# Minibinder design against a DinB superfamily protein

The target is a DinB superfamily protein from unclassified Phycisphaerae.

Target sequence: MHIAKSGITGSFASLQAVLGQLADVLAALNDEQYVRQPVGVIDGSFGGHVRHCLDHCESLCRGAASGLIDYDQRERGTPVETSRTAALAAIASIERSLAALDDAALTLPLRVTTLLAGDRAAITSDSSLGRELAFVLSHTVHHYALLAAICRTLGVPTPARFGFAPSTISYLDSPACAR

Starting binder sequence: MTEAQREFLKALIRHYLERIDVGDFPPDNGEESEQALLYRQNIAFEFGLTDEEFEELMNEVRQ

Computed backbone of the complex, before any changes:
Amino acid sequence: MHIAKSGITGSFASLQAVLGQLADVLAALNDEQYVRQPVGVIDGSFGGHVRHCLDHCESLCRGAASGLIDYDQRERGTPVETSRTAALAAIASIERSLAALDDAALTLPLRVTTLLAGDRAAITSDSSLGRELAFVLSHTVHHYALLAAICRTLGVPTPARFGFAPSTISYLDSPACAR
Amino acid sequence: MTEAQREFLKALIRHYLERIDVGDFPPDNGEESEQALLYRQNIAFEFGLTDEEFEELMNEVRQ
């Protein structure tokens, strides 16, 4: 029996939607704004926060394939932090990986490795793809609050509901909220 | 705190208040949700604010 490739459905569509919002914000910025270092205000440029979010998403996608996630192991020196075009390409790559997943994958067992302190203390914990998806969504929403604040200080518009929790967005779009 | 830091923090607090207004942090038994409390505490920690300084900025944003 051949099963047609599943499109984006259910819980992974939430991460796709959040990535689409980021792509819209990236289109609204210019290159100087993307890399500007807000010295004495906040650590990291807009691009630095974007790279951090996308690293977590990429780790999630690799974990779905391998069964192991290490959020601290990431490719260094990529252009995502300094190039909006590279960030958009990374988003597209993540979206392609997510398109192969559906809610049946949420129960996939995973091992997660975390560095605790210093150069010695790594632990590995049991988890599931669904739990790690929830973590990556929450982590991304947190960073989007910082990005929204940056955009506000720059006078750059953000999409409606940018940085809101996916469950809240679903509620706000429901007929019950229209009152 | 510099004026630039202050304006950024006010922008961040405005976003936090918008999240509250749309129900991102529903109350727990009539009290502030644990998620909202942790979020406020993380902002205060990241920027070295006392609770009093955070409340002052929040009141300015609400004006």
């Amino acid at each position: 029996m051949h099963i047609a490739k599943s499109g984006i459905t259910g819980s992974f569509a939430s991460l796709q939607a959040v990535l689409g919002q980021l792509a819209d914000v990236l289109a609204a910025l210019n290159d100087e704004q993307y890399v500007r270092q807000p010295v004495g205000v906040i650590d990291g440029s807009f691009g630095g926060h974007v790279r951090h979010c996308l690293d977590h998403c990429e780790s999630l996608c690799r974990g779905a394939a391998s069964g192991l996630i290490d959020y601290d192991q990431r490719e260094r020196g990529t252009p995502v932090e300094t190039s909006r075009t590279a960030a958009l390409a990374a988003i597209a790559s993540i979206e392609r990986s997510l398109a192969a997943l559906d809610d049946a994958a949420l129960t996939l067992p995973l091992r997660v490795t975390t560095l605790l302190a210093g150069d010695r203390a790594a632990i590995t914990s049991d988890s599931s793809l669904g739990r790690e998806l929830a973590f990556v969504l929450s982590h991304t929403v947190h960073h989007y609050a910082l990005l929204a604040a940056i955009c506000r200080t720059l006078g750059v518009p953000t999409p409606a509901r940018f940085g809101f929790a996916p469950s809240t967005i679903s509620y706000l779009d429901s007929p019950a909220c229209a009152r | 705190m510099t004026e630039a830091q202050r304006e950024f923090l006010k922008a961040l607090i405005r976003h936090y208040l918008e999240r509250i207004d749309v129900g991102d942090f529903p109350p727990d038994n009539g009290e502030e949700s644990e998620q909202a409390l942790l979020y406020r505490q993380n902002i205060a920690f990241e920027f070295g604010l006392t609770d009093e300084e955070f409340e002052e900025l929040m009141n300015e944003v609400r004006q």

None of these binders has been made or assayed; all structures and binding effects are predictions.

## The early turns of helix 1

The first mutant changes E to R at position 7 and F to H at position 8. Binder E7 only grazes target T153, while F8 rests against target V41, I42, A149, I150 and T153. With these mutations, predicted affinity falls sharply. The model finds no reliable pose, and the starting design remains the incumbent, the best so far. A smaller, polar histidine probably suits this largely hydrophobic patch poorly, although its effect is not separated from the arginine's.

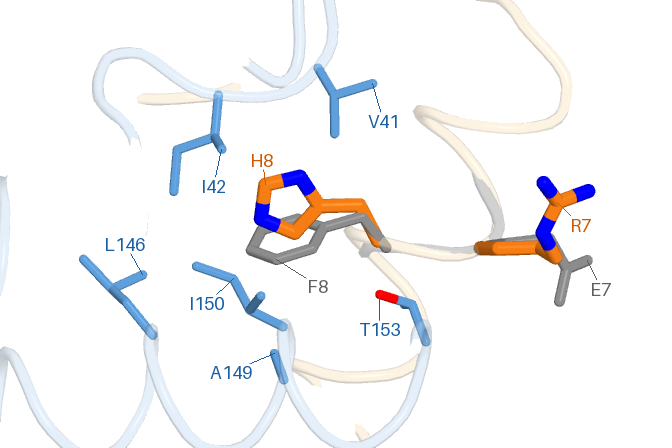
E to R at position 7 and F to H at position 8, overlaid on the earlier pose near target V41, I42, A149 and T153, with old side chains gray, new ones orange and target residues blue. In every panel, a dashed line is a polar contact in that particular model; the discussion ignores those that don't recur across predictions.

The next mutant changes Q to L at position 5 and E to K at position 7. Binder Q5 touches target G40 and V41 and hydrogen-bonds to the G40 backbone; E7 hardly reaches target T153. The pair renders the binder far more potent in predicted binding, and this mutant becomes the incumbent. L5 keeps only the V41 contact, while K7 lies against T153 and hydrogen-bonds to its backbone. Leucine's nonpolar match to valine, lysine's long reach as a donor, or both could be responsible.

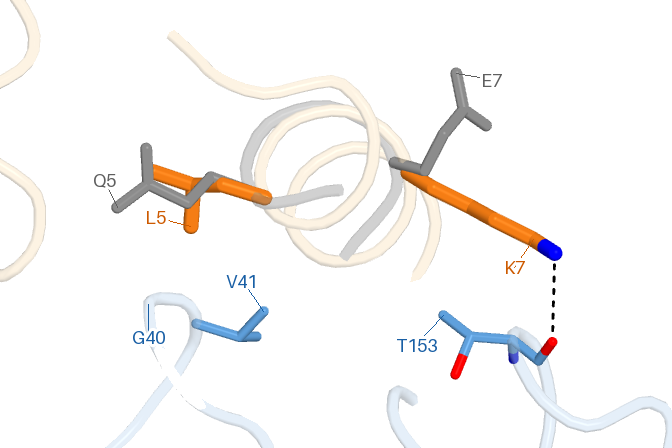
Q to L at position 5 and E to K at position 7, with target G40, V41 and T153.

## Along helix 1 and into the loop

K to T at position 7 comes with G to T at position 23. Binder K7 holds the bond to target T153, and G23, in the loop, brushes target T168. The model estimates that these mutations greatly diminish binding. Neither threonine makes a lasting contact, and the pose shifts: binder F8 gains target L146, but H15 loses target G163 and F164, and E18 also loses F164. Threonine may be too short at position 7, or may restrict a loop that relies on glycine's flexibility.

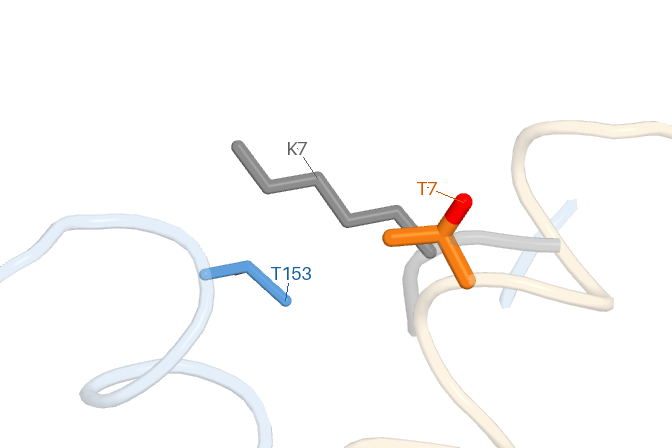
K to T at position 7, beside target T153.

Another mutant changes E to Q at position 18 and V to T at position 22. Binder E18 forms a salt bridge with target R152 and touches F164, while V22 meets target F164, T168 and L172. The predicted effect on the binder's hold: much looser. No dependable pose emerges. Both mutations roughly preserve shape, which suggests that the charge at 18, the nonpolar surface at 22, or both matter.

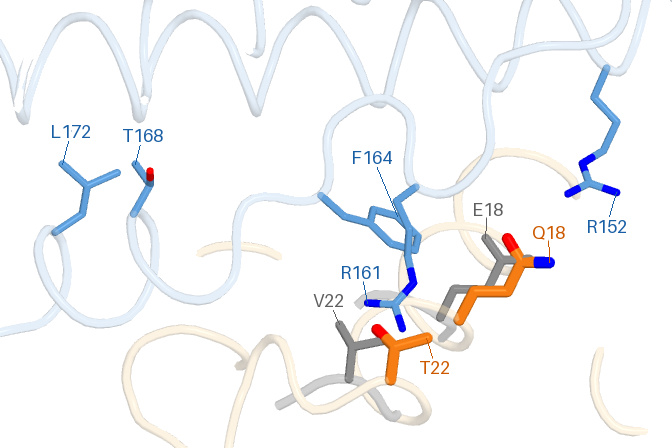
E to Q at position 18 and V to T at position 22, with target R152, F164, T168 and L172.

## The central face of the helices

F to H at position 8 is now paired with F to A at position 47. The incumbent's F8 contacts target V41, I42, A149 and I150, and its F47, on helix 2, also meets I42. The computed verdict is greatly reduced binding. The model cannot place this mutant with confidence. Removing both phenyl rings plausibly strips the hydrophobic cover from I42.

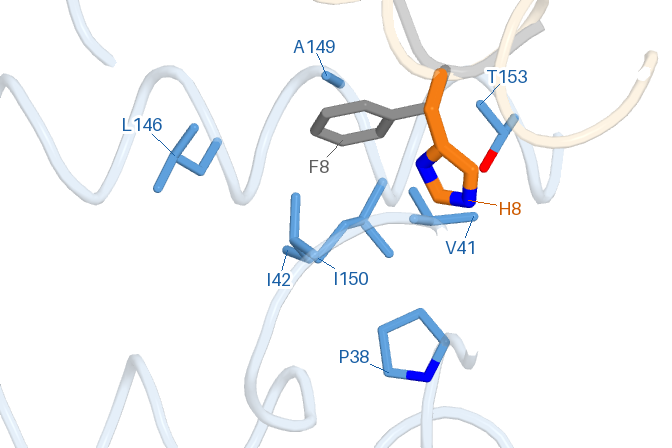
F to H at position 8, overlaid on the earlier pose among target V41, I42, A149 and I150.

L to T at position 5 accompanies H to Q at position 15. Binder L5 touches target V41, and H15 sits against target A145, A148, G163 and F164. The model suggests that the pair leaves affinity far lower than before. The pose is uncertain. Glutamine may fail to reproduce the fit of a flat ring against these mostly small residues, and threonine is less favorable in a helix than leucine.

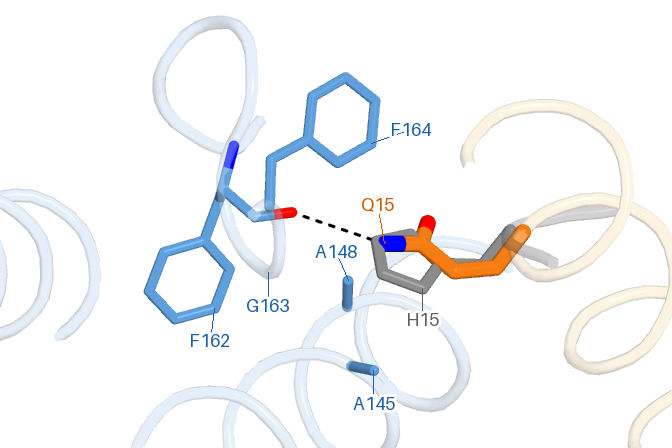
H to Q at position 15, with target A145, A148, G163 and F164.

Next come K to E at position 7 and R to Q at position 14. Binder K7 bonds to target T153, while R14 leans on target R152 despite their shared positive charge. With the binder so modified, predicted affinity holds about steady, and the incumbent stays. E7 only skims T153, Q14 keeps the R152 contact, and binder E18 loses target F164. Relief of repulsion may offset the lost hydrogen bond, or neither may matter much.

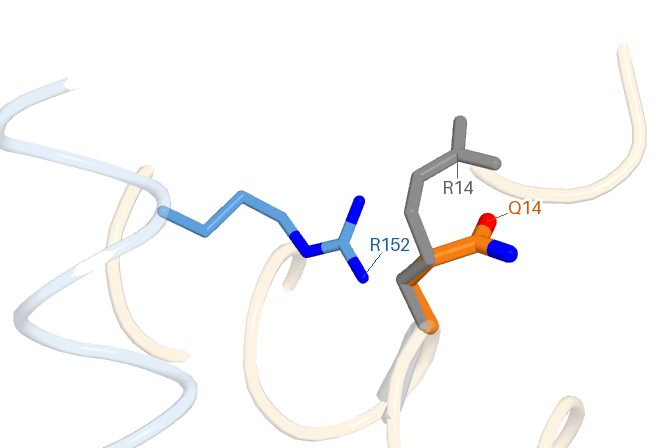
R to Q at position 14, beside target R152.

## The loop and helix 1 together

One mutant combines H to T at position 15 with D to Y at position 24. Binder H15 spans target A145, A148, G163 and F164. Binder D24 touches target F164, A165 and T168, hydrogen-bonding to the A165 backbone and to T168. These mutations render the binder far less potent in the model. No trustworthy pose remains. Bulky tyrosine probably cannot copy aspartate's compact hydrogen bonding, and threonine offers less surface than histidine.

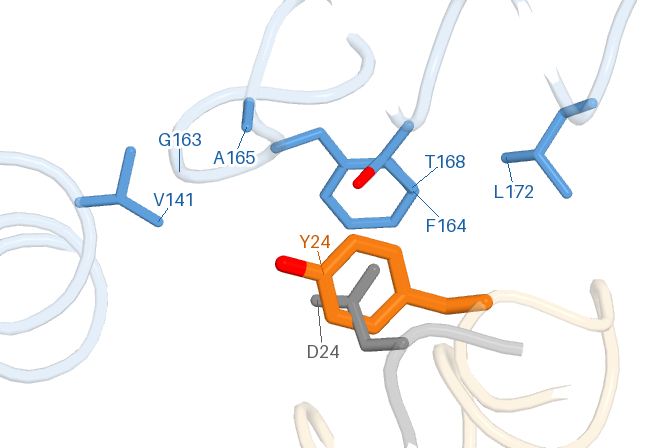
D to Y at position 24, with target F164, A165 and T168.

F to S at position 8 is tried with E to Y at position 18. Binder F8 covers the patch around target I42, and E18 pairs with target R152 beside F164. The model estimates that binding is greatly diminished. It settles on no clear placement. Serine would leave the hydrophobic patch mostly uncovered, and tyrosine cannot supply the salt bridge; either loss could be decisive.

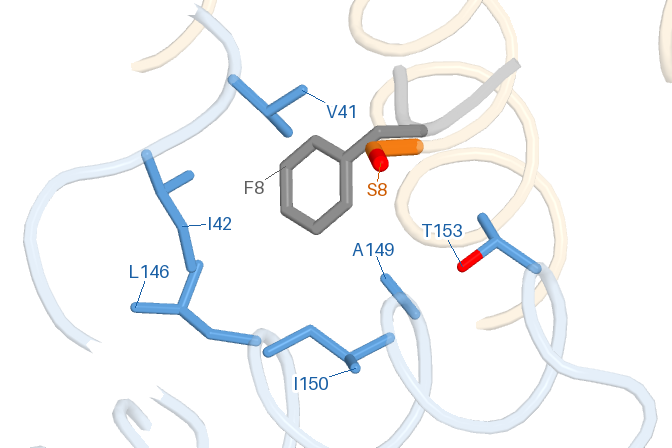
F to S at position 8, overlaid on the earlier pose near target V41, I42, A149 and I150.

A to F at position 11 joins D to Q at position 24. Binder A11 lies against target A149 and R152, while D24 bonds to target A165 and T168. The expected effect on the binder's hold: far looser. The binding geometry is unresolved. Phenylalanine may crowd a space suited to a methyl group, and the longer, neutral glutamine may miss aspartate's partners.

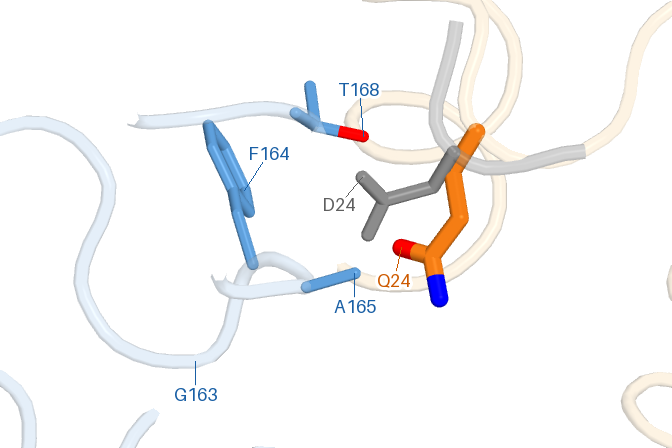
D to Q at position 24, overlaid on the earlier pose beside target F164, A165 and T168.

R to G at position 19 is combined with D to E at position 24. Both original binder residues touch target F164, with D24 also bonding to target A165 and T168. The predicted verdict is reduced binding. G19 scarcely reaches F164; E24 keeps that contact and forms a salt bridge with target R161, but loses the bonds to A165 and T168. Binder E18 and V22 lose F164, and V22 also loses T168. On helix 2, Y39 gains contact with target A145 and E46 hydrogen-bonds to target H142. These gains apparently do not repay the disruption around F164, and glycine may also weaken helix 1.

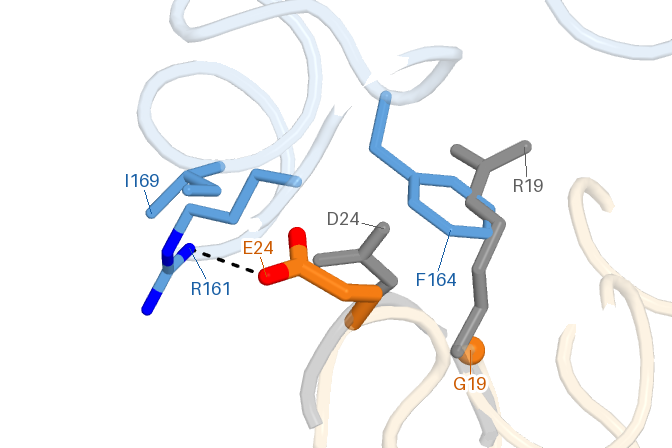
R to G at position 19 and D to E at position 24, with the old binder overlaid on the new pose near target R161, F164 and I169.

Another pairing is K to R at position 7 with D to M at position 24. Both old side chains hydrogen-bond to the target backbone, K7 at T153 and D24 at A165. The model suggests that this leaves affinity much lower. It offers no credible pose. Methionine lacks aspartate's short carboxylate, so lost loop bonding is a plausible cause, though not an isolated one.

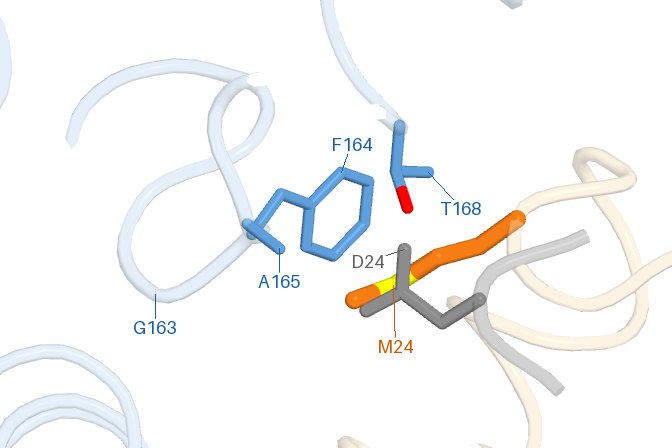
D to M at position 24, with target F164, A165 and T168.

F to Y at position 8 comes with R to K at position 19. Binder F8 nestles among target V41, I42, A149 and I150, and R19 rests on target F164. Through these mutations, computed affinity falls steeply. The mutant cannot be reliably positioned. Tyrosine's hydroxyl may be unwelcome in the nonpolar patch, or lysine may pack against F164 less well than arginine's flat guanidinium group.

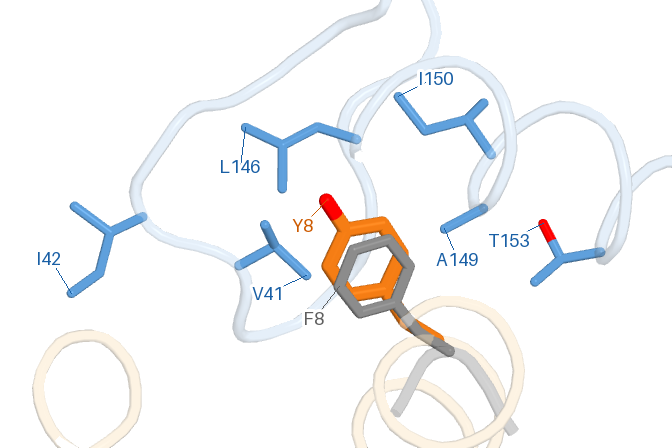
F to Y at position 8, among target V41, I42, A149 and I150.

## The edges of the interface

K to R at position 7 is paired this time with Y to Q at position 39. Binder K7 bonds to target T153, while Y39 lightly brushes target H142 and A145. The pair renders the binder more potent in predicted binding, and both mutations join L5 in the new incumbent. R7 only grazes T153, and Q39 has no persistent target contact. The contacts do not explain the gain.

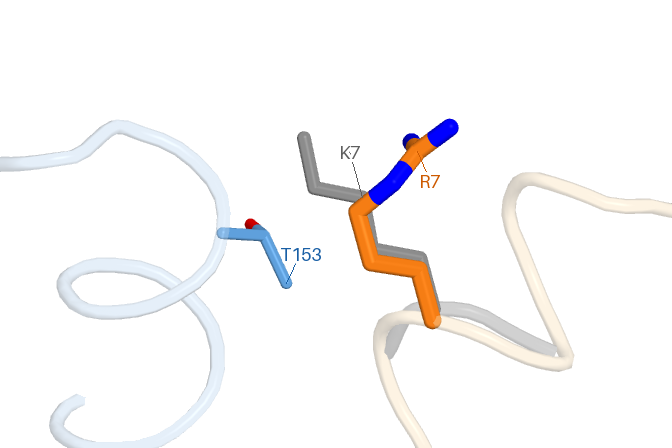
K to R at position 7, beside target T153.

From that incumbent, a mutant changes L to K at position 5 and R to K at position 7. Binder L5 rests on target V41, and R7 makes only glancing contact with target T153. The model estimates that the pair boosts binding, making this mutant the incumbent. K5 still contacts V41, presumably through its hydrocarbon stem, and K7 regains its packing and backbone bond at T153. Binder H15 adds a hydrogen bond to the target G163 backbone, while V22 loses target T168. The added bonds may account for the gain, but neither mutation can be credited alone.

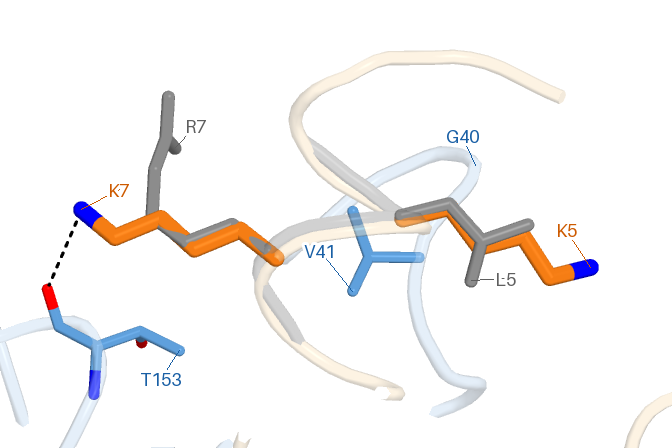
L to K at position 5 and R to K at position 7, with target G40, V41 and T153.

## The whole interface

The best design overall carries Q to K at position 5, E to K at position 7 and Y to Q at position 39. It is predicted to bind far better than the starting design, with a confidently modelled interface.

Final binder sequence: MTEAKRKFLKALIRHYLERIDVGDFPPDNGEESEQALLQRQNIAFEFGLTDEEFEELMNEVRQ

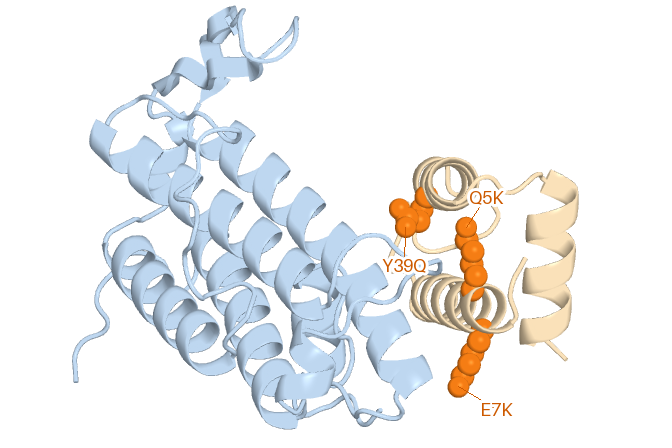
The final complex, with the target pale blue, the binder pale orange and side chains that differ from the start shown as orange spheres.

The predictions favor a binder with two anchors. One is hydrophobic: binder F8 on target V41, I42, A149 and I150, supported by binder L12 and F47. The other surrounds target F164, where binder H15, R19 and nonpolar V22 pack, and the short D24 hydrogen-bonds to target A165 and T168. Between them, the favored designs keep a small A11 and an acidic E18 against target R152.

The edges allow more variety. Binder position 5 accepts leucine or lysine against target V41, position 7 accepts lysine or arginine, with lysine bonding to the target backbone, and position 39 needs no aromatic ring.

The predictions argue against polar groups at position 8, bulk at 11, and replacing H15 or D24, even with glutamate at 24. Every mutant carries two mutations, so these preferences for single positions remain inferences.